The target is the hemerythrin HHE cation binding region from Rhodospirillaceae, possibly one domain of a longer protein. Hemerythrin-like domains are helical bundles that typically bind metal ions. The binder is a small helical protein. Every structure and every verdict on binding here comes from computation; nothing has been tested at the bench.

Target sequence: MVEITWSEKMSVGNSALDWDHKTLLDLLNRFHGVAAGQVNPSEVPALFTELVRYTEYHFQIEERLMRLAGYAELDKHKEMHAALVSRLLAFQSQYLEAPERFNFTAMADFLSDWLVRHILREDMKMGEVLQSVAKTITRRSAPSTSSS

Starting binder sequence: NIALKKLEAAEAEAKSLLKQMAKELRAAGSSEAKEAIFAKYAKKFEDDDILALIILLVDEDELDEEAKEYFRQFLRHRHAKERKRREKLRKLQ

Folding the sequences together gives this model.
Amino acid sequence: MVEITWSEKMSVGNSALDWDHKTLLDLLNRFHGVAAGQVNPSEVPALFTELVRYTEYHFQIEERLMRLAGYAELDKHKEMHAALVSRLLAFQSQYLEAPERFNFTAMADFLSDWLVRHILREDMKMGEVLQSVAKTITRRSAPSTSSS
Amino acid sequence: NIALKKLEAAEAEAKSLLKQMAKELRAAGSSEAKEAIFAKYAKKFEDDDILALIILLVDEDELDEEAKEYFRQFLRHRHAKERKRREKLRKLQ
Repeated sequence: MVEITWSEKMSVGNSALDWDHKTLLDLLNRFHGVAAGQVNPSEVPALFTELVRYTEYHFQIEERLMRLAGYAELDKHKEMHAALVSRLLAFQSQYLEAPERFNFTAMADFLSDWLVRHILREDMKMGEVLQSVAKTITRRSAPSTSSS
Repeated sequence: NIALKKLEAAEAEAKSLLKQMAKELRAAGSSEAKEAIFAKYAKKFEDDDILALIILLVDEDELDEEAKEYFRQFLRHRHAKERKRREKLRKLQ
């Protein structure tokens, strides 16, 4: 059982995106609790729905930010996101077909590893570009000195 | 550099809307008051590019943690409301 907690080394330089990453890791860690018998089985379908919807929400936000900033690798990033969503939906279908045989630890470990690697390899590069665009906008919009 | 100028022109509007929403939510005394404020700003943020611009700039304009938390509450409320609409549509089919 491997639980991964968000740390400052995973920051992409945007507090809203960092919050989303924290929330996703916390959701995935709750599936370790399912595997340990710490979650009422009747709550698992809702937990899966929450994971799917929050993942889709988060990826939609990232993709819109990349489009707004003119990020050169937007299409490649979208392909990675779509591939993970497809894997997540397949996990959900496998659970619904055979709940007693579903390996929650294997799913949580796979998705957590994917997410951390995606943050460190891809989202940090995106975050640097987003910070640069944000600074450019705020510096150009800042009023110059004027008399009062 | 038209794309950058377009973002700069929209930046003041986005920040003003966020500050206005946060001030209203801070003053809200009930769940019903907060719901009305969320609905009002959902209409003002119908352009998803304005919403994304607020997220892009959230750390650059010295927003305090309380204002950031109100913005997160707005985003979660927006997502939850769309989920309920889709659930109703599936039930009717």

Three of the binder's helices meet the target. On helix 1, Leu4, Leu7, Glu8 and Glu11 lie along the end of the target's last helix, around Ile137 and Arg140. On helix 3, Leu56 rests against target Leu130 and Ala134, Leu57 also meets Ala134, and Leu53 covers target Leu68. Nearby, binder Asp48 forms a salt bridge with target Arg64, which Ala52 also touches. In the loop that follows, Asp59 hydrogen-bonds to target Ser15. On helix 4, Arg72 and Arg76 lie against target Trp19, His79 contacts target Arg53 and Tyr57, and Arg83, Arg86 and Arg90 gather near Arg53. This design is the first current lead.

## Trial 1: Leu56 to Glu

The predicted effect of replacing Leu56 with Glu on binding is strongly negative. In the current lead, Leu56 sits on helix 3 against target Leu130 and Ala134. The mutant gives no reliably placed interface, so there are no new contacts to read. A likely reason is that a charged side chain suits this nonpolar patch poorly. The starting design remains the lead.

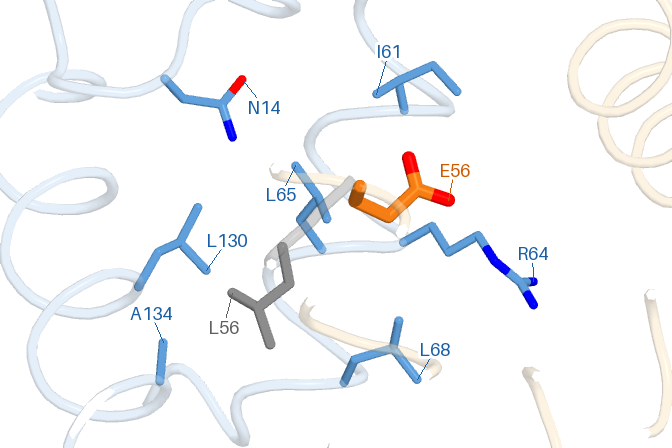
Close-up of Leu56 to Glu, with the old side chain gray, the new one orange and target residues, including Leu65, Leu130 and Ala134, blue. Dashes in these pictures mark polar contacts in a single prediction; the text goes by what most predictions agree on, which may be fewer bonds.

## Trial 2: Leu56 to Tyr

With Tyr in place of Leu56, the binder is predicted to bind the target far less readily. The same contacts with target Leu130 and Ala134 are at stake, and again the model does not settle on a dependable arrangement. Tyr keeps a large nonpolar surface but is bulkier than Leu and carries a hydroxyl, so size or polarity may be the problem. The lead is unchanged.

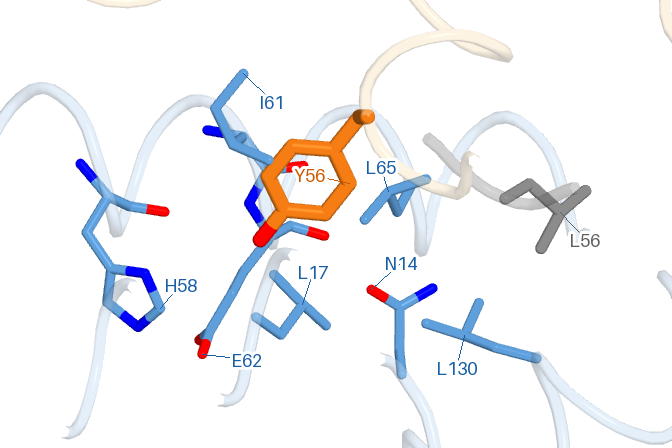
Close-up of Leu56 to Tyr, laid onto the earlier design's pose, with target residues including Ile61, Leu65 and Leu130.

## Trial 3: Ala52 to Leu, Leu56 to Glu, Lys68 to Ser

The triple mutant Ala52 to Leu, Leu56 to Glu and Lys68 to Ser, compared with the current lead, is predicted to have much reduced affinity for the target. Before the change, Ala52 touches target Arg64, Leu56 covers Leu130 and Ala134, and Lys68, on helix 4, has no lasting target contact. The mutant's interface cannot be read with confidence. Glu56 was already unfavorable alone, so it may account for much of the loss, but the shares of the other two replacements stay unknown. None is kept.

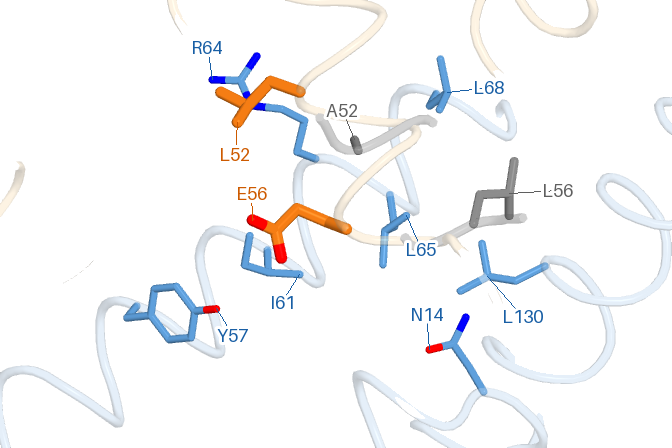
Close-up of Leu56 to Glu and Ala52 to Leu, laid onto the earlier design's pose, with target residues including Arg64, Leu65 and Leu130.

## Trial 4: Glu11 to Asp, Leu56 to Tyr, Arg90 to Lys

Next come Glu11 to Asp, Leu56 to Tyr and Arg90 to Lys together, and the predicted call is weaker binding. In the current lead, Glu11 lies against target Ile137, Leu56 against Leu130 and Ala134, and Arg90 near the like-charged Arg53. No trustworthy set of new contacts emerges. Tyr56 also fared badly alone, which makes it a plausible contributor; the two charge-preserving replacements cannot be judged from this mutant. The starting design stays in place.

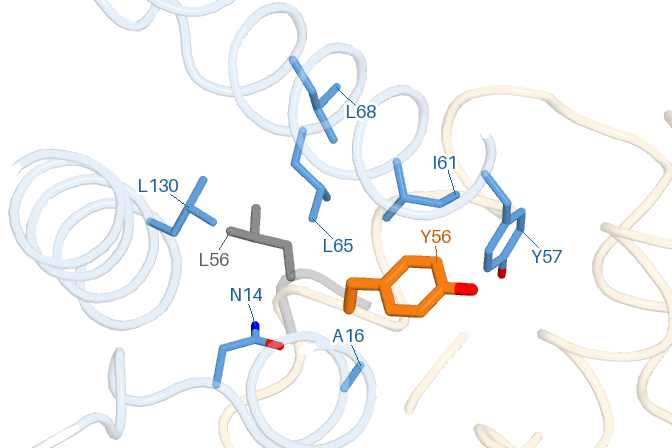
Close-up of Leu56 to Tyr, with target residues including Leu65, Leu68 and Leu130.

## Trial 5: Asp49 to Glu

In the presence of Asp49 to Glu, predicted binding appears essentially unaffected. Asp49, on helix 3, makes only glancing contact with target Arg67 and Leu68, and the longer Glu keeps just a light touch on Leu68. Both side chains are acidic, and neither is firmly engaged, which probably explains the small effect. The replacement is not carried forward.

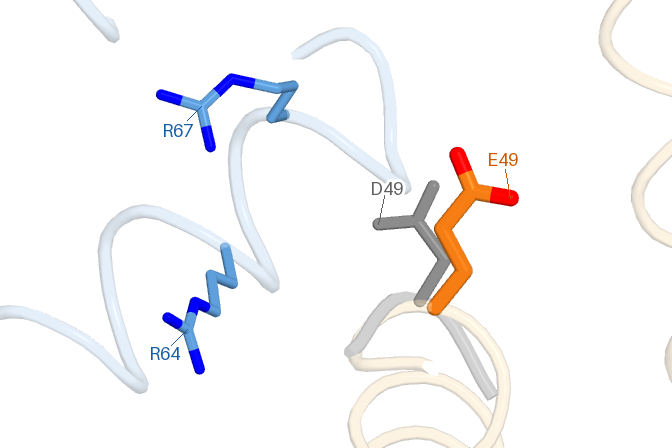
Close-up of Asp49 to Glu, with target residues Arg64 and Arg67.

## Trial 6: Glu8 to Ala, Leu56 to Val, Arg72 to Glu

The predicted effect of combining Glu8 to Ala, Leu56 to Val and Arg72 to Glu is strongly negative. The replacements affect three places: Glu8 beside target Ile137 and Arg140, Leu56 on Leu130 and Ala134, and Arg72 on Trp19. The model offers no dependable contacts for the mutant. Val is nonpolar but smaller than Leu, so it may fill the space at 56 less well, though this mutant cannot separate that from the other two changes. The lead stands.

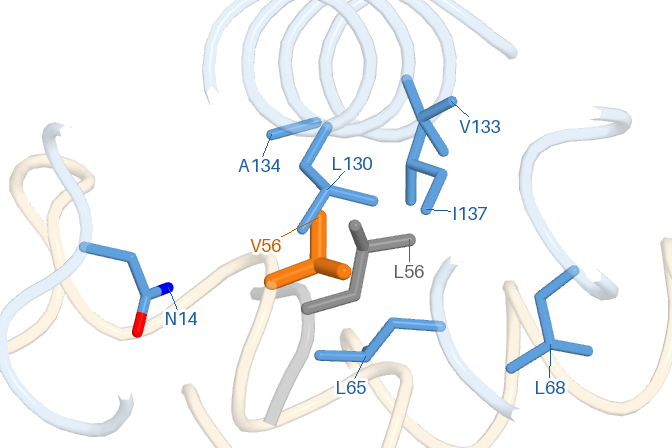
Close-up of Leu56 to Val, with target residues including Leu65, Leu130 and Ala134.

## Trial 7: Glu11 to Asp, Arg72 to Gln, Leu75 to Gly

Carrying Glu11 to Asp, Arg72 to Gln and Leu75 to Gly, the binder is predicted to bind the target much less readily. Glu11 starts out against target Ile137 and Arg72 against Trp19, while Leu75, on helix 4, only grazes Tyr57. The new interface is not confidently modelled. Gly often loosens helices, so Leu75 to Gly could disturb helix 4 itself, but the three effects cannot be told apart. All are set aside.

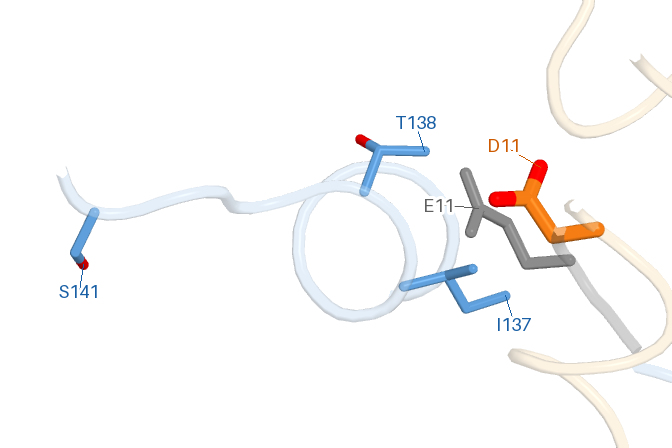
Close-up of Glu11 to Asp, with target residues Ile137, Thr138 and Ser141.

## Trial 8: Leu56 to Gln

Leu56 to Gln, compared with the current lead, is predicted to reduce affinity for the target sharply. Once more, the contacts with target Leu130 and Ala134 are in question, and no reliable replacement for them appears. Gln is uncharged, so charge is not needed to spoil this position; its polarity is the likelier fault. The starting design is still the lead.

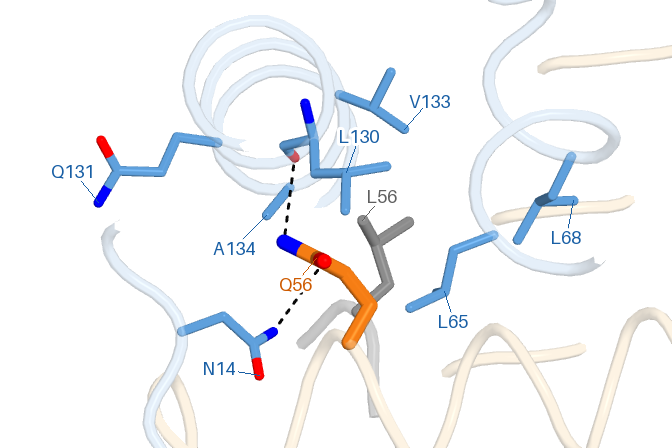
Close-up of Leu56 to Gln, with target residues including Leu65, Leu130 and Ala134.

## Trial 9: Arg72 to Tyr

The replacement here is Arg72 to Tyr, alone, and the predicted call is much stronger binding. Arg72 rests only on target Trp19. Tyr72 keeps that contact, adds packing on Ser15 and Ala16, and hydrogen-bonds to Ser15 and to the backbone of Ala16. An aromatic ring with a hydroxyl plausibly suits this mixed surface better than a charged chain. Elsewhere, binder Glu11 gains a salt bridge with target Arg140 and Arg76 gains one with Glu50, while Leu4 and Leu7 lose some packing. The mutant becomes the current lead.

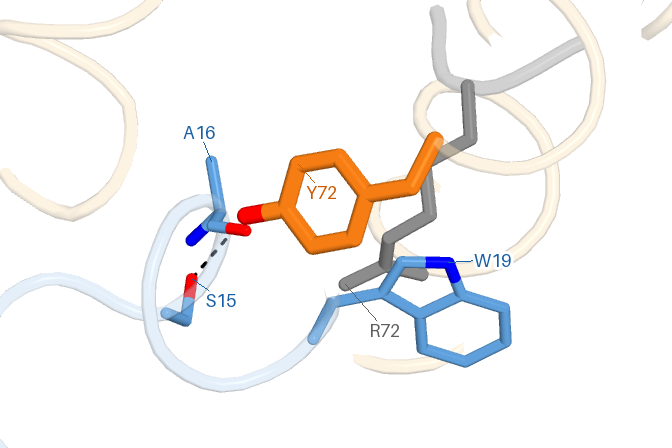
Close-up of Arg72 to Tyr, with target residues Ser15, Ala16 and Trp19.

## Trial 10: His79 to Tyr, Glu82 to Trp, Arg86 to Glu

In the presence of His79 to Tyr, Glu82 to Trp and Arg86 to Glu, predicted binding appears clearly enhanced. His79 touches target Tyr57 in the current lead. Tyr79 reaches Glu50, Arg53, Tyr54 and Tyr57, with hydrogen bonds to Glu50 and to the backbone of Tyr54. Glu82 has no steady contact, whereas Trp82 packs on Arg53, Tyr57 and Gln60 and hydrogen-bonds to Gln60. Position 86 has no steady contact before or after. The added aromatic surface may explain the gain, but the replacements were not tested singly. All three join Tyr72 in the new lead.

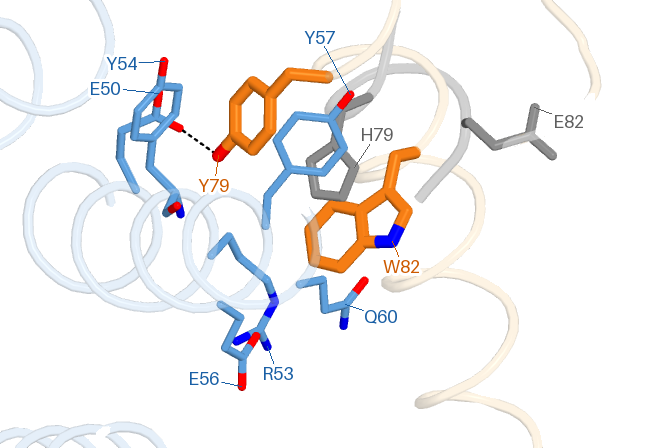
Close-up of His79 to Tyr and Glu82 to Trp, with target residues including Glu50, Arg53, Tyr57 and Gln60.

## Trial 11: Leu57 to Asn

The predicted effect of Leu57 to Asn on binding is negative. Leu57, on helix 3, packs on target Ala134 and Ile137; Asn57 only brushes them and Thr138. A smaller, polar side chain probably covers this nonpolar surface less well. Binder Glu8 gains a salt bridge with target Arg140, but Glu11 loses its own with the same residue, and Asp49 loses one with Arg67. Leu57 is retained.

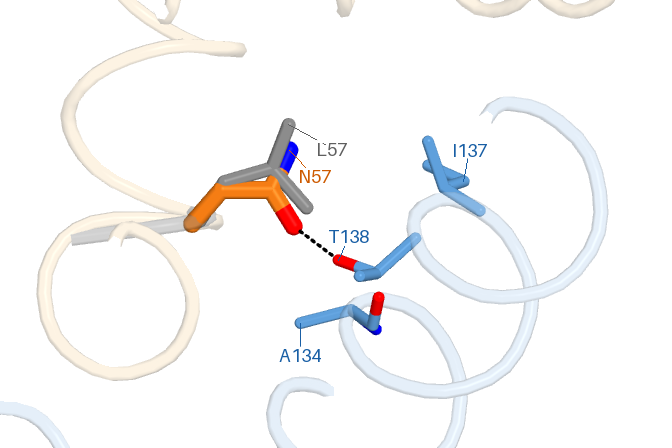
Close-up of Leu57 to Asn, with target residues Ala134, Ile137 and Thr138.

## Trial 12: Ile2 to Leu, Glu11 to Trp, Arg90 to Lys

With Ile2 to Leu, Glu11 to Trp and Arg90 to Lys, the binder is predicted to bind the target far less readily. Ile2 has no steady contact, and neither does its replacement. Glu11 loses both its packing on target Ile137 and its salt bridge with Arg140, and Trp11 finds no lasting partner. At position 90, the salt bridge with target Glu56 also goes. Losing the acid that faces Arg140 may matter, but the combination hides each replacement's share. The lead does not change.

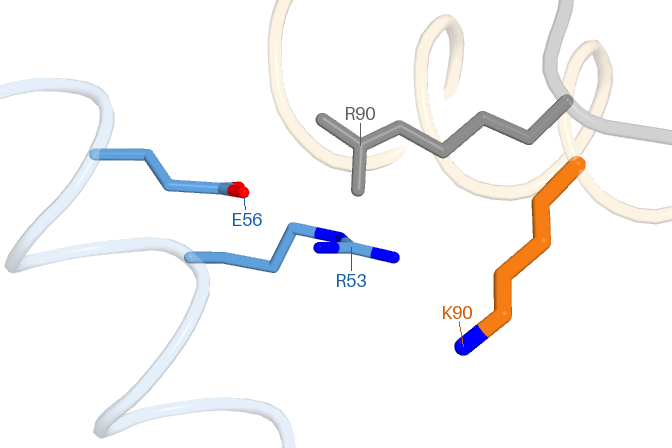
Close-up of Arg90 to Lys, with target residues Arg53 and Glu56.

## Trial 13: Val58 to Ile

Val58 to Ile, compared with the current lead, is predicted to leave affinity for the target about the same. Both side chains only skim target Asn14, Ser15 and Ala16, and both are nonpolar, so a small effect is unsurprising. Tyr72 loses its hydrogen bond to Ser15, while binder Lys68 gains one to that residue. Val58 stays.

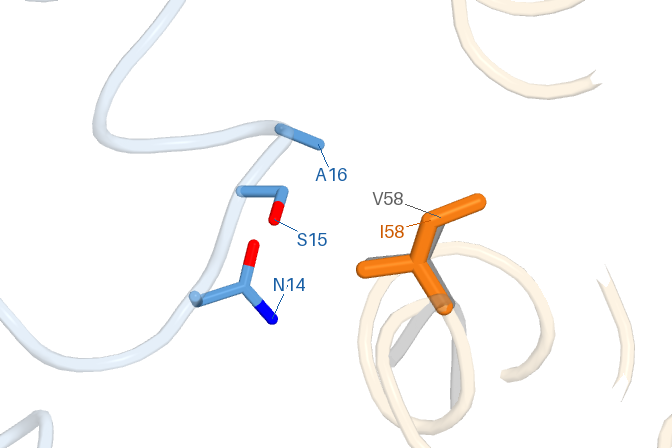
Close-up of Val58 to Ile, with target residues Asn14, Ser15 and Ala16.

## Trial 14: Ala52 to Glu

The replacement is Ala52 to Glu, and the predicted call is weaker binding. Ala52 packs on target Arg64; Glu52 does too, and adds a salt bridge. That local gain does not explain the result. Elsewhere, Asp49 loses its salt bridge with target Arg67 and its packing on Leu68, and Lys15 loses a hydrogen bond to the backbone of Thr138. Those losses may outweigh the new charge pair. Ala52 remains in the lead.

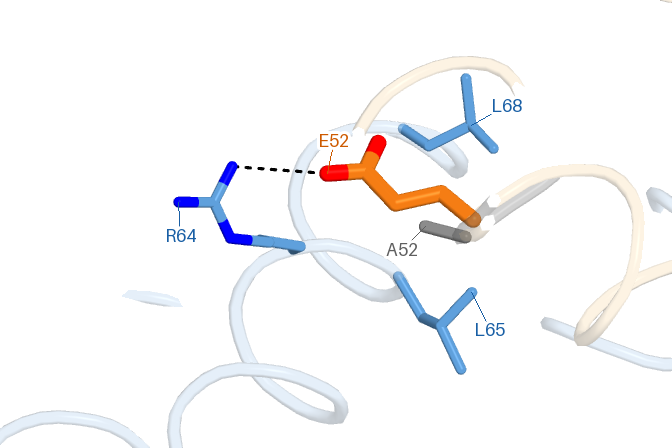
Close-up of Ala52 to Glu, with target residues Arg64, Leu65 and Leu68.

## Trial 15: Arg90 to Lys

In the presence of Arg90 to Lys alone, predicted binding appears about the same. Arg90 packs on target Arg53 and forms a salt bridge with Glu56; Lys90 shows neither, remaining only near the like-charged Arg53. The contacts suggest a loss that the prediction does not register, perhaps because this edge contributes little. It also hints that the harm in the earlier mutant with Leu2 and Trp11 came mainly from those changes. Arg90 is kept.

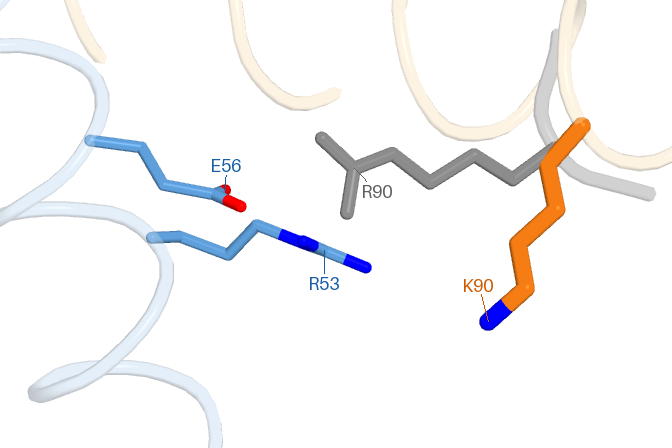
Close-up of Arg90 to Lys, with target residues Arg53 and Glu56.

## Trial 16: Ser31 to Glu, Tyr72 to Arg, Trp82 to Glu

The predicted effect of Ser31 to Glu, Tyr72 to Arg and Trp82 to Glu together is negative. Position 31, on helix 2, has no steady target contact in either form. Arg72 keeps only Trp19, giving up Ser15 and Ala16, and Glu82 loses Arg53, Tyr57 and Gln60 entirely. Loss of aromatic surface is the likely theme, although the mutant does not divide the blame. The lead is unchanged.

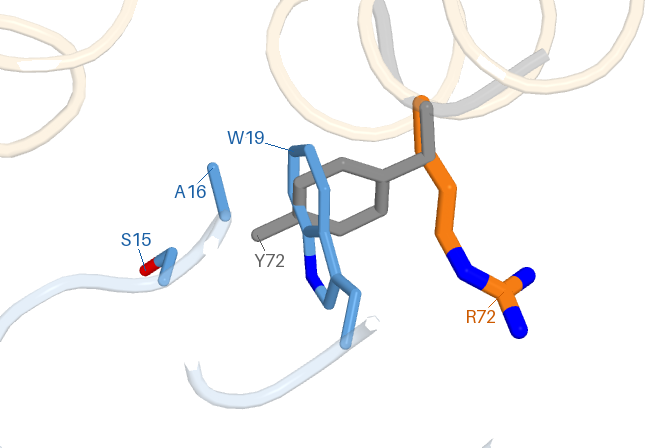
Close-up of Tyr72 to Arg, with target residues Ser15, Ala16 and Trp19.

## The final design

The best design overall is the one reached with Tyr72, Tyr79, Trp82 and Glu86. It is predicted to bind far better than the starting design.

Final binder sequence: NIALKKLEAAEAEAKSLLKQMAKELRAAGSSEAKEAIFAKYAKKFEDDDILALIILLVDEDELDEEAKEYFYQFLRHRYAKWRKREEKLRKLQ

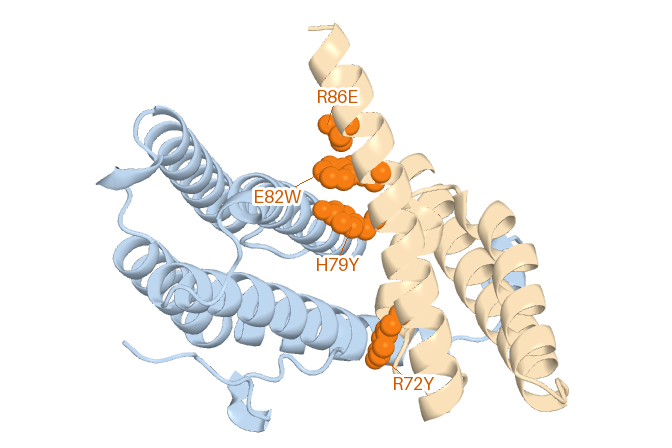
The whole final complex, with the target pale blue, the binder pale orange and the side chains that differ from the start shown as orange spheres.

## What this target wants from a binder

The predictions favor Leu at position 56, against target Leu130 and Ala134: Glu, Gln and Tyr each fare worse alone, and Val does so in company. Leu57 beside it also looks worth keeping, since polar Asn weakens predicted binding. The clearest single gain is Tyr72, which meets Ser15, Ala16 and Trp19. Farther along helix 4, the predictions favor Tyr79 and Trp82 around Arg53, Tyr57 and Gln60, though only as part of a set.

Acidic side chains suit the target's basic residues: Asp48 and Asp49 face Arg64 and Arg67, and Glu11 faces Arg140. Yet more charge is not automatically better, as Glu52 shows. Glu11 itself was changed only in combinations, so its importance is still uncertain. Conservative replacements at 49, 58 and 90 matter little, although the first was tried only in the starting design. Above all, the predictions advise against polar or charged side chains in the Leu56 and Leu57 patch, and against trading away the aromatic residues on helix 4.